Engineer: Which surface of the target does the binder cover?

Analyst: The target is a Ras-related Rab protein from frogs and toads (Anura). The binder, a two-helix miniprotein of 69 residues, covers a hydrophobic patch of strands and neighbouring helices, rimmed by charged residues.

Engineer: The target sequence is: MSSPKREFLFKVLIVGDLGVGKTSIIQRYVHNIYSHCYRATIGVDFALKILNWDKDTVVRLQLWDIAGQERFGHMPRLYYREAAGAFVVCDLGRTVTLQSVERWKDDLDSKVILKNGKPIPIFLLGNKSDLPPYGTRIQNVEGLGRELEFTDCYMTSAKDNVNIDKAMLCLIKEMIANLEDNEPTMDPNIVKPSHRNIHYTKGCSQCC

The starting binder is: GEEEEERRAEEEYYRDLLFSLQVWLQILIDALRNDPDLTPEERATARMLVGRTRVNMVEARRRIREAQQ

The predicted pose of the binder on its target:
Amino acid sequence: MSSPKREFLFKVLIVGDLGVGKTSIIQRYVHNIYSHCYRATIGVDFALKILNWDKDTVVRLQLWDIAGQERFGHMPRLYYREAAGAFVVCDLGRTVTLQSVERWKDDLDSKVILKNGKPIPIFLLGNKSDLPPYGTRIQNVEGLGRELEFTDCYMTSAKDNVNIDKAMLCLIKEMIANLEDNEPTMDPNIVKPSHRNIHYTKGCSQCC
Amino acid sequence: GEEEEERRAEEEYYRDLLFSLQVWLQILIDALRNDPDLTPEERATARMLVGRTRVNMVEARRRIREAQQ
């Protein structure tokens, strides 16, 4: 008999100004894997994606796109609790959303700290790359990603399905690596309802 | 068959969703009980979210029952 499957539950925050395409990225990603895995939400603040990561591993992603986050440029600290990773999204076609990237990064950095004191992986997404090329803006977004110490940066398109799967794959790899540093039985935040016994395993590595 | 496999996948999805909601509920309740730094506004938000989460859990349980037939 093989070893029991590993099961991960990751909370991923998706933040950015109104209209940058956060919901479109989530819908593109969730709709494209096993149609029966897509579920109309029942009024929850997250979309759930279930991945057969490998033959011994299941990954359950909660993709949190909080309605109303944009009104204040900040989210209540409660929504950030226990986040394992994040995307900051800007719209390549709207400069004001690029100007907001630092504010969103600072908000995450101030409110999301792993229990071991390590930062979560945070990726920068320059979305709507299917619109006319904005070479200088792409370079500016990439420079911002380096200057603000994002874990990685991708130019994405929900319309053309560009780099969304790759960004998710790389973030998942980083979140798994972070968990592989933790002892699974010693993490008090792993709450296991009766049917799964899900453990977090954390490690640190650069991926993608 | 294929219909039975789809029913089992739907049940599993809503069981996973219910588990996710239970974890969120526990985080919210723990914050209300044990976080001395919650502002009155954050506390009010947490109470609202507890209520909303419980409603969503009732619906998730209903979906599980429907998938079991």

Analyst: Every structure and outcome here is computed, and none is measured. Replacements are always in the binder, and each mutant is compared with the baseline, the best design so far.

Engineer: After D16->N and Q26->R, does the binder attach better?

Analyst: Yes, it is predicted to, and this becomes the baseline. In helix 1, N16 trades a salt bridge with target R60 for a hydrogen bond and packing, while staying against target I50. Position 26 has no steady partner before or after, though neither replacement is tested alone.

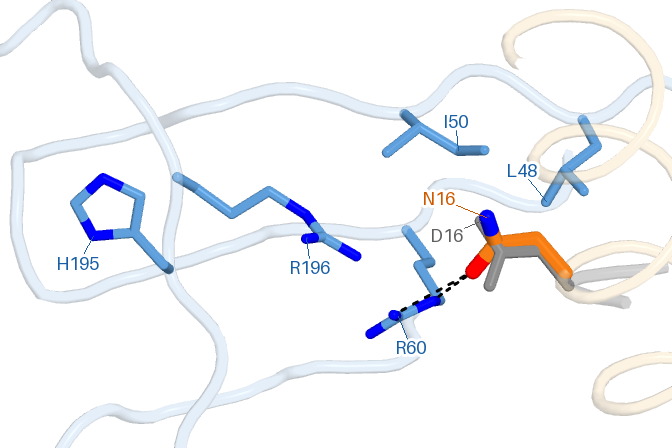
D16->N near target I50 and R60, with the old side chain gray, the new one orange and target residues blue. Each close-up shows one of several predicted models, with close polar atoms joined by dashes; the description keeps to bonds found in a majority of the models.

Engineer: Would N16->M with W24->F make a stronger or weaker candidate?

Analyst: Far weaker, the prediction suggests. Methionine loses the hydrogen bond to target R60, and the smaller ring at 24 keeps target W64 but leaves Y79. The binder shifts, losing contacts with target L9 and R81.

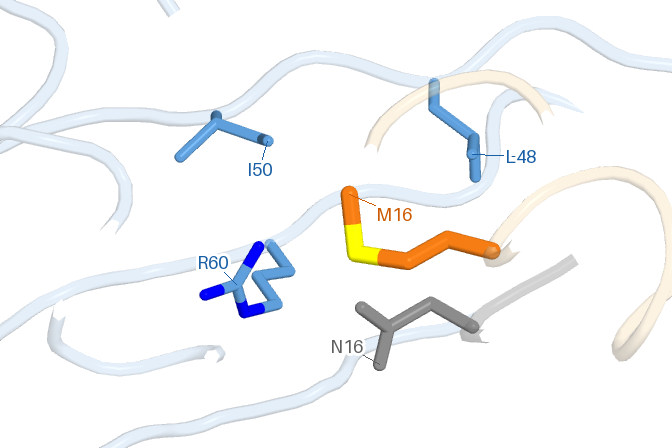
N16->M beside target L48, I50 and R60.

Engineer: Pick the word for N16->Q with A31->Q: stronger or weaker?

Analyst: Weaker, by a large predicted margin. Q16 still hydrogen-bonds to target R60, but Q31 only grazes target R81, where alanine packs. The binder moves and loses its hydrogen bond to target Q62. The longer side chains may fit poorly.

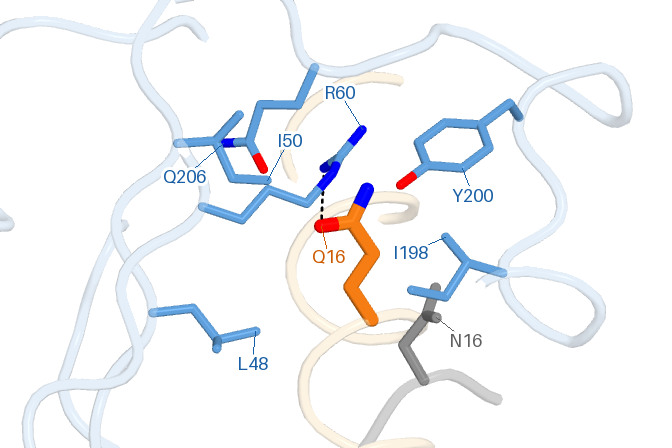
N16->Q near target I50, R60 and I198.

Engineer: Do W24->Y, I27->Y and R52->K improve attachment?

Analyst: No, predicted attachment is far poorer. In the baseline, these positions meet target W64 and Y79, R81 and E82, and D45, respectively. The mutant cannot be placed reliably, so no new contacts explain the drop.

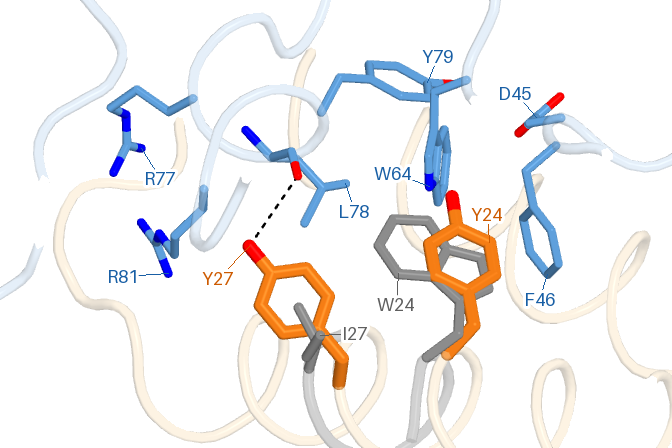
W24->Y and I27->Y with target W64, Y79 and R81.

Engineer: Is a mutant with F19->L, I27->Q and E42->D a stronger candidate?

Analyst: Weaker, as modelled. Q27 gains hydrogen bonds to target R81 and E82, but L19 leaves target L9, and D42 in helix 2 loses the salt bridge to target R77. Both shortened side chains may lack reach.

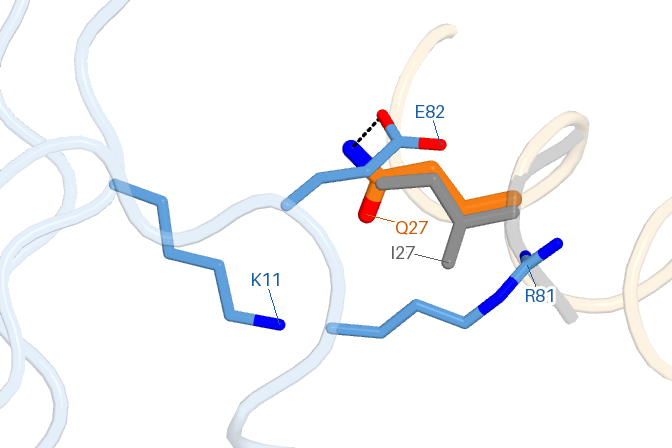
I27->Q beside target K11, R81 and E82.

Engineer: Stronger or weaker for Y14->L, V23->Y and E59->V?

Analyst: Neither; predicted binding is about equal, so the baseline stays. Position 14 moves from target I42 to Y38, Y23 adds a hydrogen bond to target E82, and V59 still meets target I42. Packing lost elsewhere, on target L48 and V44, may offset the gains.

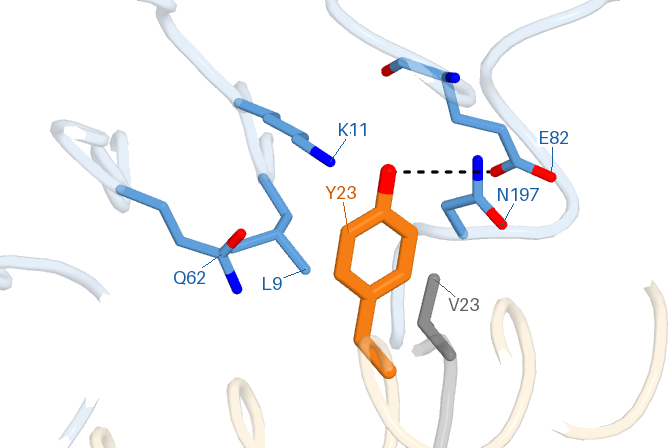
V23->Y near target L9 and E82.

Engineer: Does the binder hold better after A46->I and N56->M?

Analyst: No, it is expected to hold far less well. I46 keeps alanine's contact with target L78, but neighbouring binder T45 loses its own, perhaps through crowding. M56 retains target V44 and gives up I42.

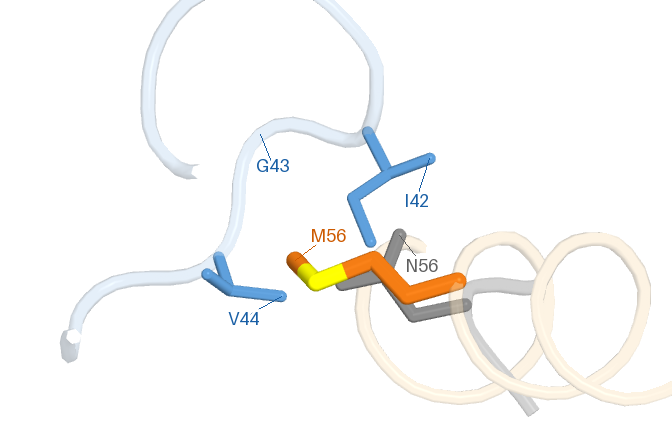
N56->M beside target I42, G43 and V44.

Engineer: Would A31->G with D35->I strengthen or weaken the candidate?

Analyst: Weaken it, by prediction. Glycine gives up packing against target R81, and isoleucine in the binder's loop replaces a salt bridge to that arginine with nonpolar contact. Helix 2 also loses packing on target L78 while picking up M75.

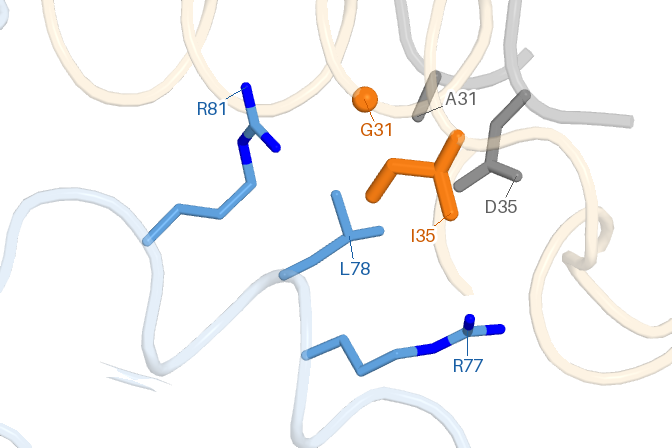
A31->G and D35->I near target R77, L78 and R81.

Engineer: Which word fits V23->L with A31->D, stronger or weaker?

Analyst: Weaker, and greatly so in the prediction. D31 forms a salt bridge with target R81, but L23 loses target L9, and binder I27 comes off target R81 and E82. The new charge pair apparently cannot repay the lost packing.

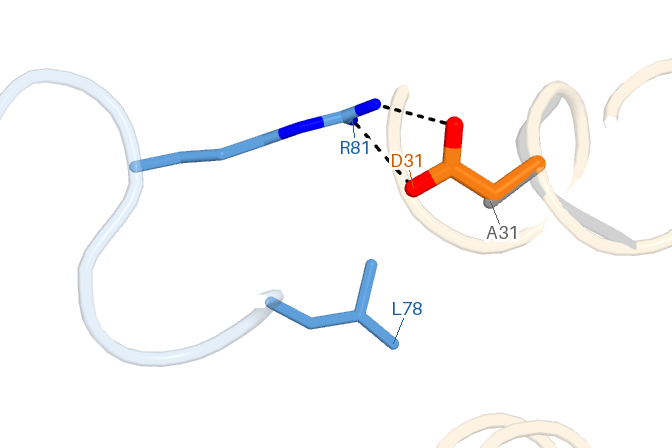
A31->D near target L78 and R81, with the old binder laid onto the new pose.

Engineer: Is attachment better with Y14->F, S20->Q and E59->I?

Analyst: No, it is computed to be worse. Q20 keeps serine's hydrogen bond to target Q62 and adds packing, while I59 stays on target I42. F14 loses that same isoleucine, but the contacts offer no clear cause.

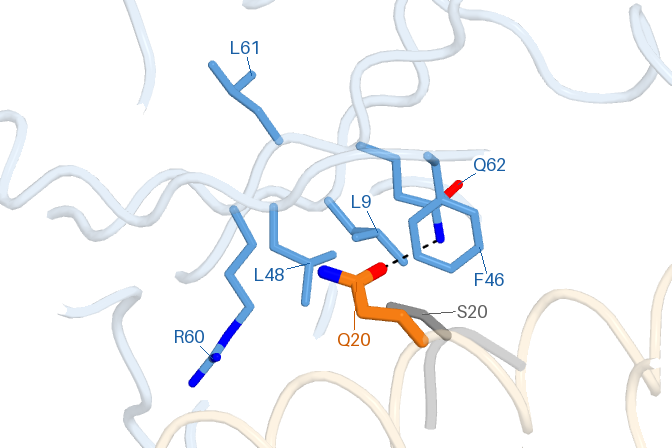
S20->Q among target F46, L48 and Q62.

Engineer: Would F19->L, S20->E and R63->K give a stronger or weaker candidate?

Analyst: Much weaker, the model suggests. L19 loses target L9, K63 lacks even arginine's faint contacts, and the binder shifts. E20 retains the hydrogen bond to target Q62 but puts a charge against target F46, which may be costly.

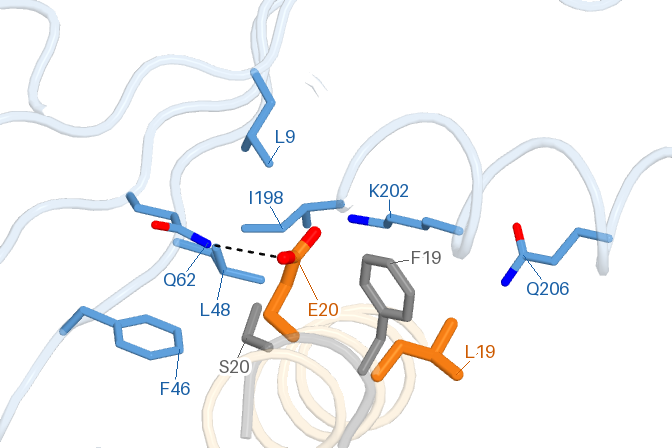
S20->E and F19->L near target L9, F46 and Q62.

Engineer: Choose for L17->F, A31->L and E42->D: stronger or weaker?

Analyst: Far weaker, by prediction. In the baseline, L17 rests on target F46 and L48, A31 on target R81, and E42 pairs with target R77. The added bulk may not fit, but with no dependable placement of this mutant, that is a guess.

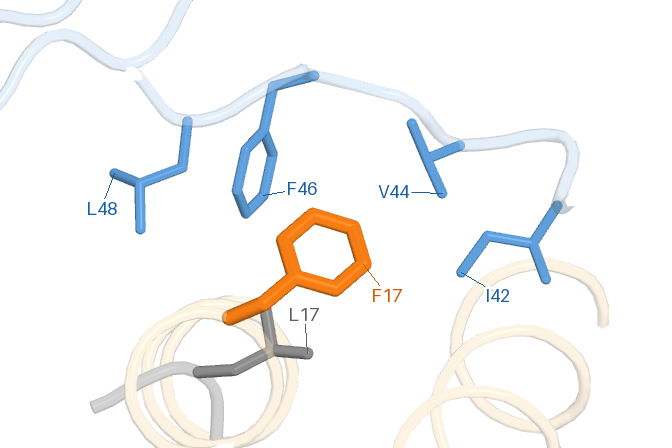
L17->F with target I42, V44, F46 and L48.

Engineer: After E12->I, F19->Y and T45->L, does it attach better?

Analyst: Yes, predicted attachment improves, and all three enter the baseline. Y19 keeps target L9 and adds R60, while L45 extends from target L78 to P76, a nonpolar spot that plausibly suits leucine. Position 12 has no steady contact either way.

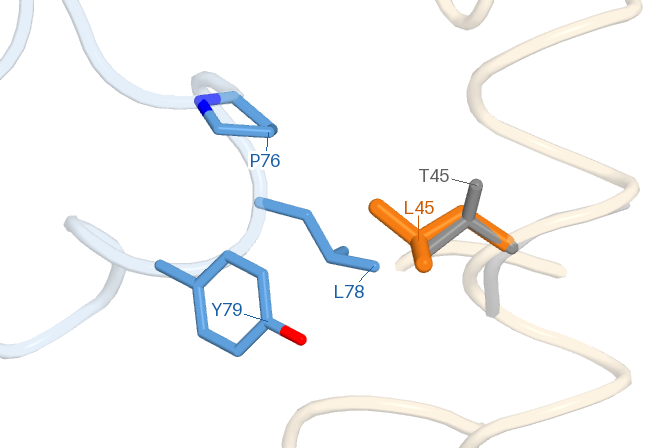
T45->L beside target P76, L78 and Y79.

Engineer: Is the candidate stronger or weaker with W24->Y, R26->Y and N56->Y?

Analyst: Far weaker, as computed, and the binder shifts. Y24 keeps target W64 but swaps Y79 for V44. Y26 forfeits the salt bridge that R26 now makes with target E82, and Y56 loses the hydrogen bond to the backbone of target G43. Any of these could contribute.

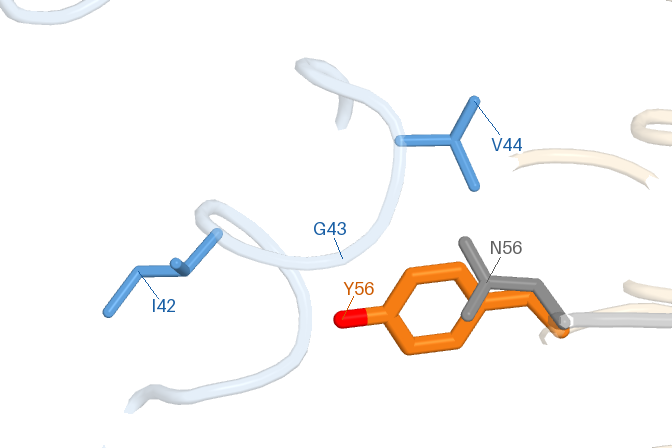
N56->Y near target I42, G43 and V44, with the old binder laid onto the new pose.

Engineer: Stronger or weaker with Y14->F, S20->V and A60->V?

Analyst: Stronger, in the prediction, and this becomes the baseline. V20 gives up serine's hydrogen bond and packs against target F46, L48 and Q62. The binder shifts, bringing its F14 and Y13 onto target Y34 and Y38, while position 60 still only brushes target I42. The added packing may outweigh the lost hydrogen bonding.

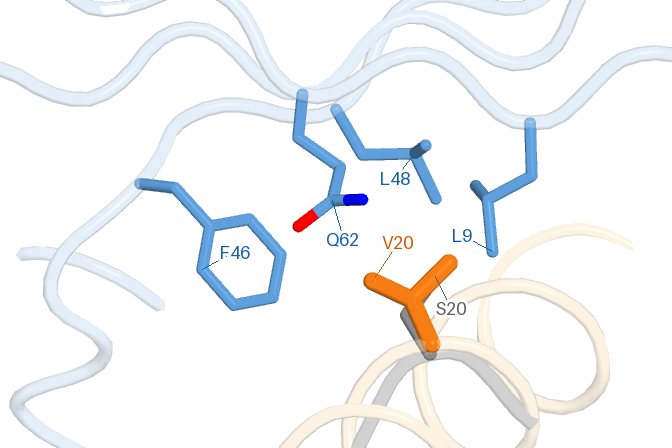
S20->V among target F46, L48 and Q62, with the old binder laid onto the new pose.

Engineer: Do D37->E and L49->Y make it attach better?

Analyst: No, it is predicted to attach less well. Loop position 37 keeps its backbone hydrogen bond to target R77, and Y49 adds a hydrogen bond to the existing packing on target Y79. These contacts do not explain the decline.

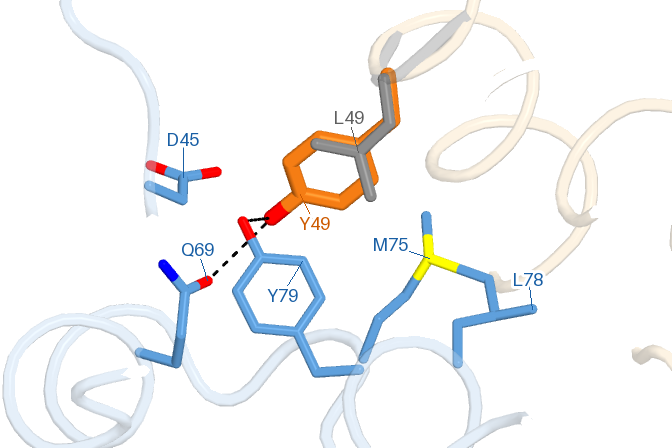
L49->Y near target M75, L78 and Y79.

Engineer: Which design is best overall?

Analyst: The one carrying E12->I, Y14->F, D16->N, F19->Y, S20->V, Q26->R, T45->L and A60->V. Its predicted binding is far better than the starting binder's, and its interface is confidently modelled.

Its sequence is: GEEEEERRAEEIYFRNLLYVLQVWLRILIDALRNDPDLTPEERALARMLVGRTRVNMVEVRRRIREAQQ

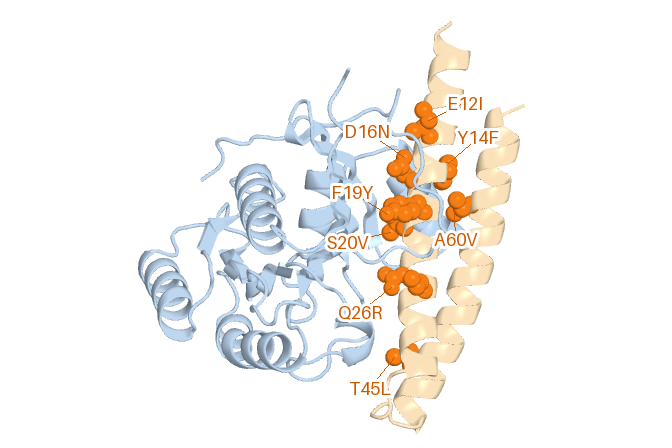
The final complex, with the target pale blue, the binder pale orange and side chains that differ from the start as orange spheres.

Engineer: What does this target want from a binder?

Analyst: The replacements come in groups, so individual preferences are inferences. Along helix 1, the predictions favor hydrophobic packing: L17, V20 and L21 around target F46, tryptophan at 24 against target W64, and aromatic rings at 13 and 14 on target Y34 and Y38. They also favor N16 and Y19 beside target R60, with I27 and a small alanine at 31 against target R81.

On helix 2, they favor L45, A46 and L49 over target P76, L78 and Y79, and asparagine at 56 by target I42 and V44. Complementary charges line the rim: binder D30, D35 and E42 face target R81 and R77, while binder R26 and R52 face target E82 and D45.

The predictions argue against replacing W24 or A31, lengthening N16, shortening positions 19 or 42, enlarging N56, or placing a long polar side chain at 20. An extra hydrogen bond or salt bridge does not assure better predicted binding, especially when the surrounding packing is lost.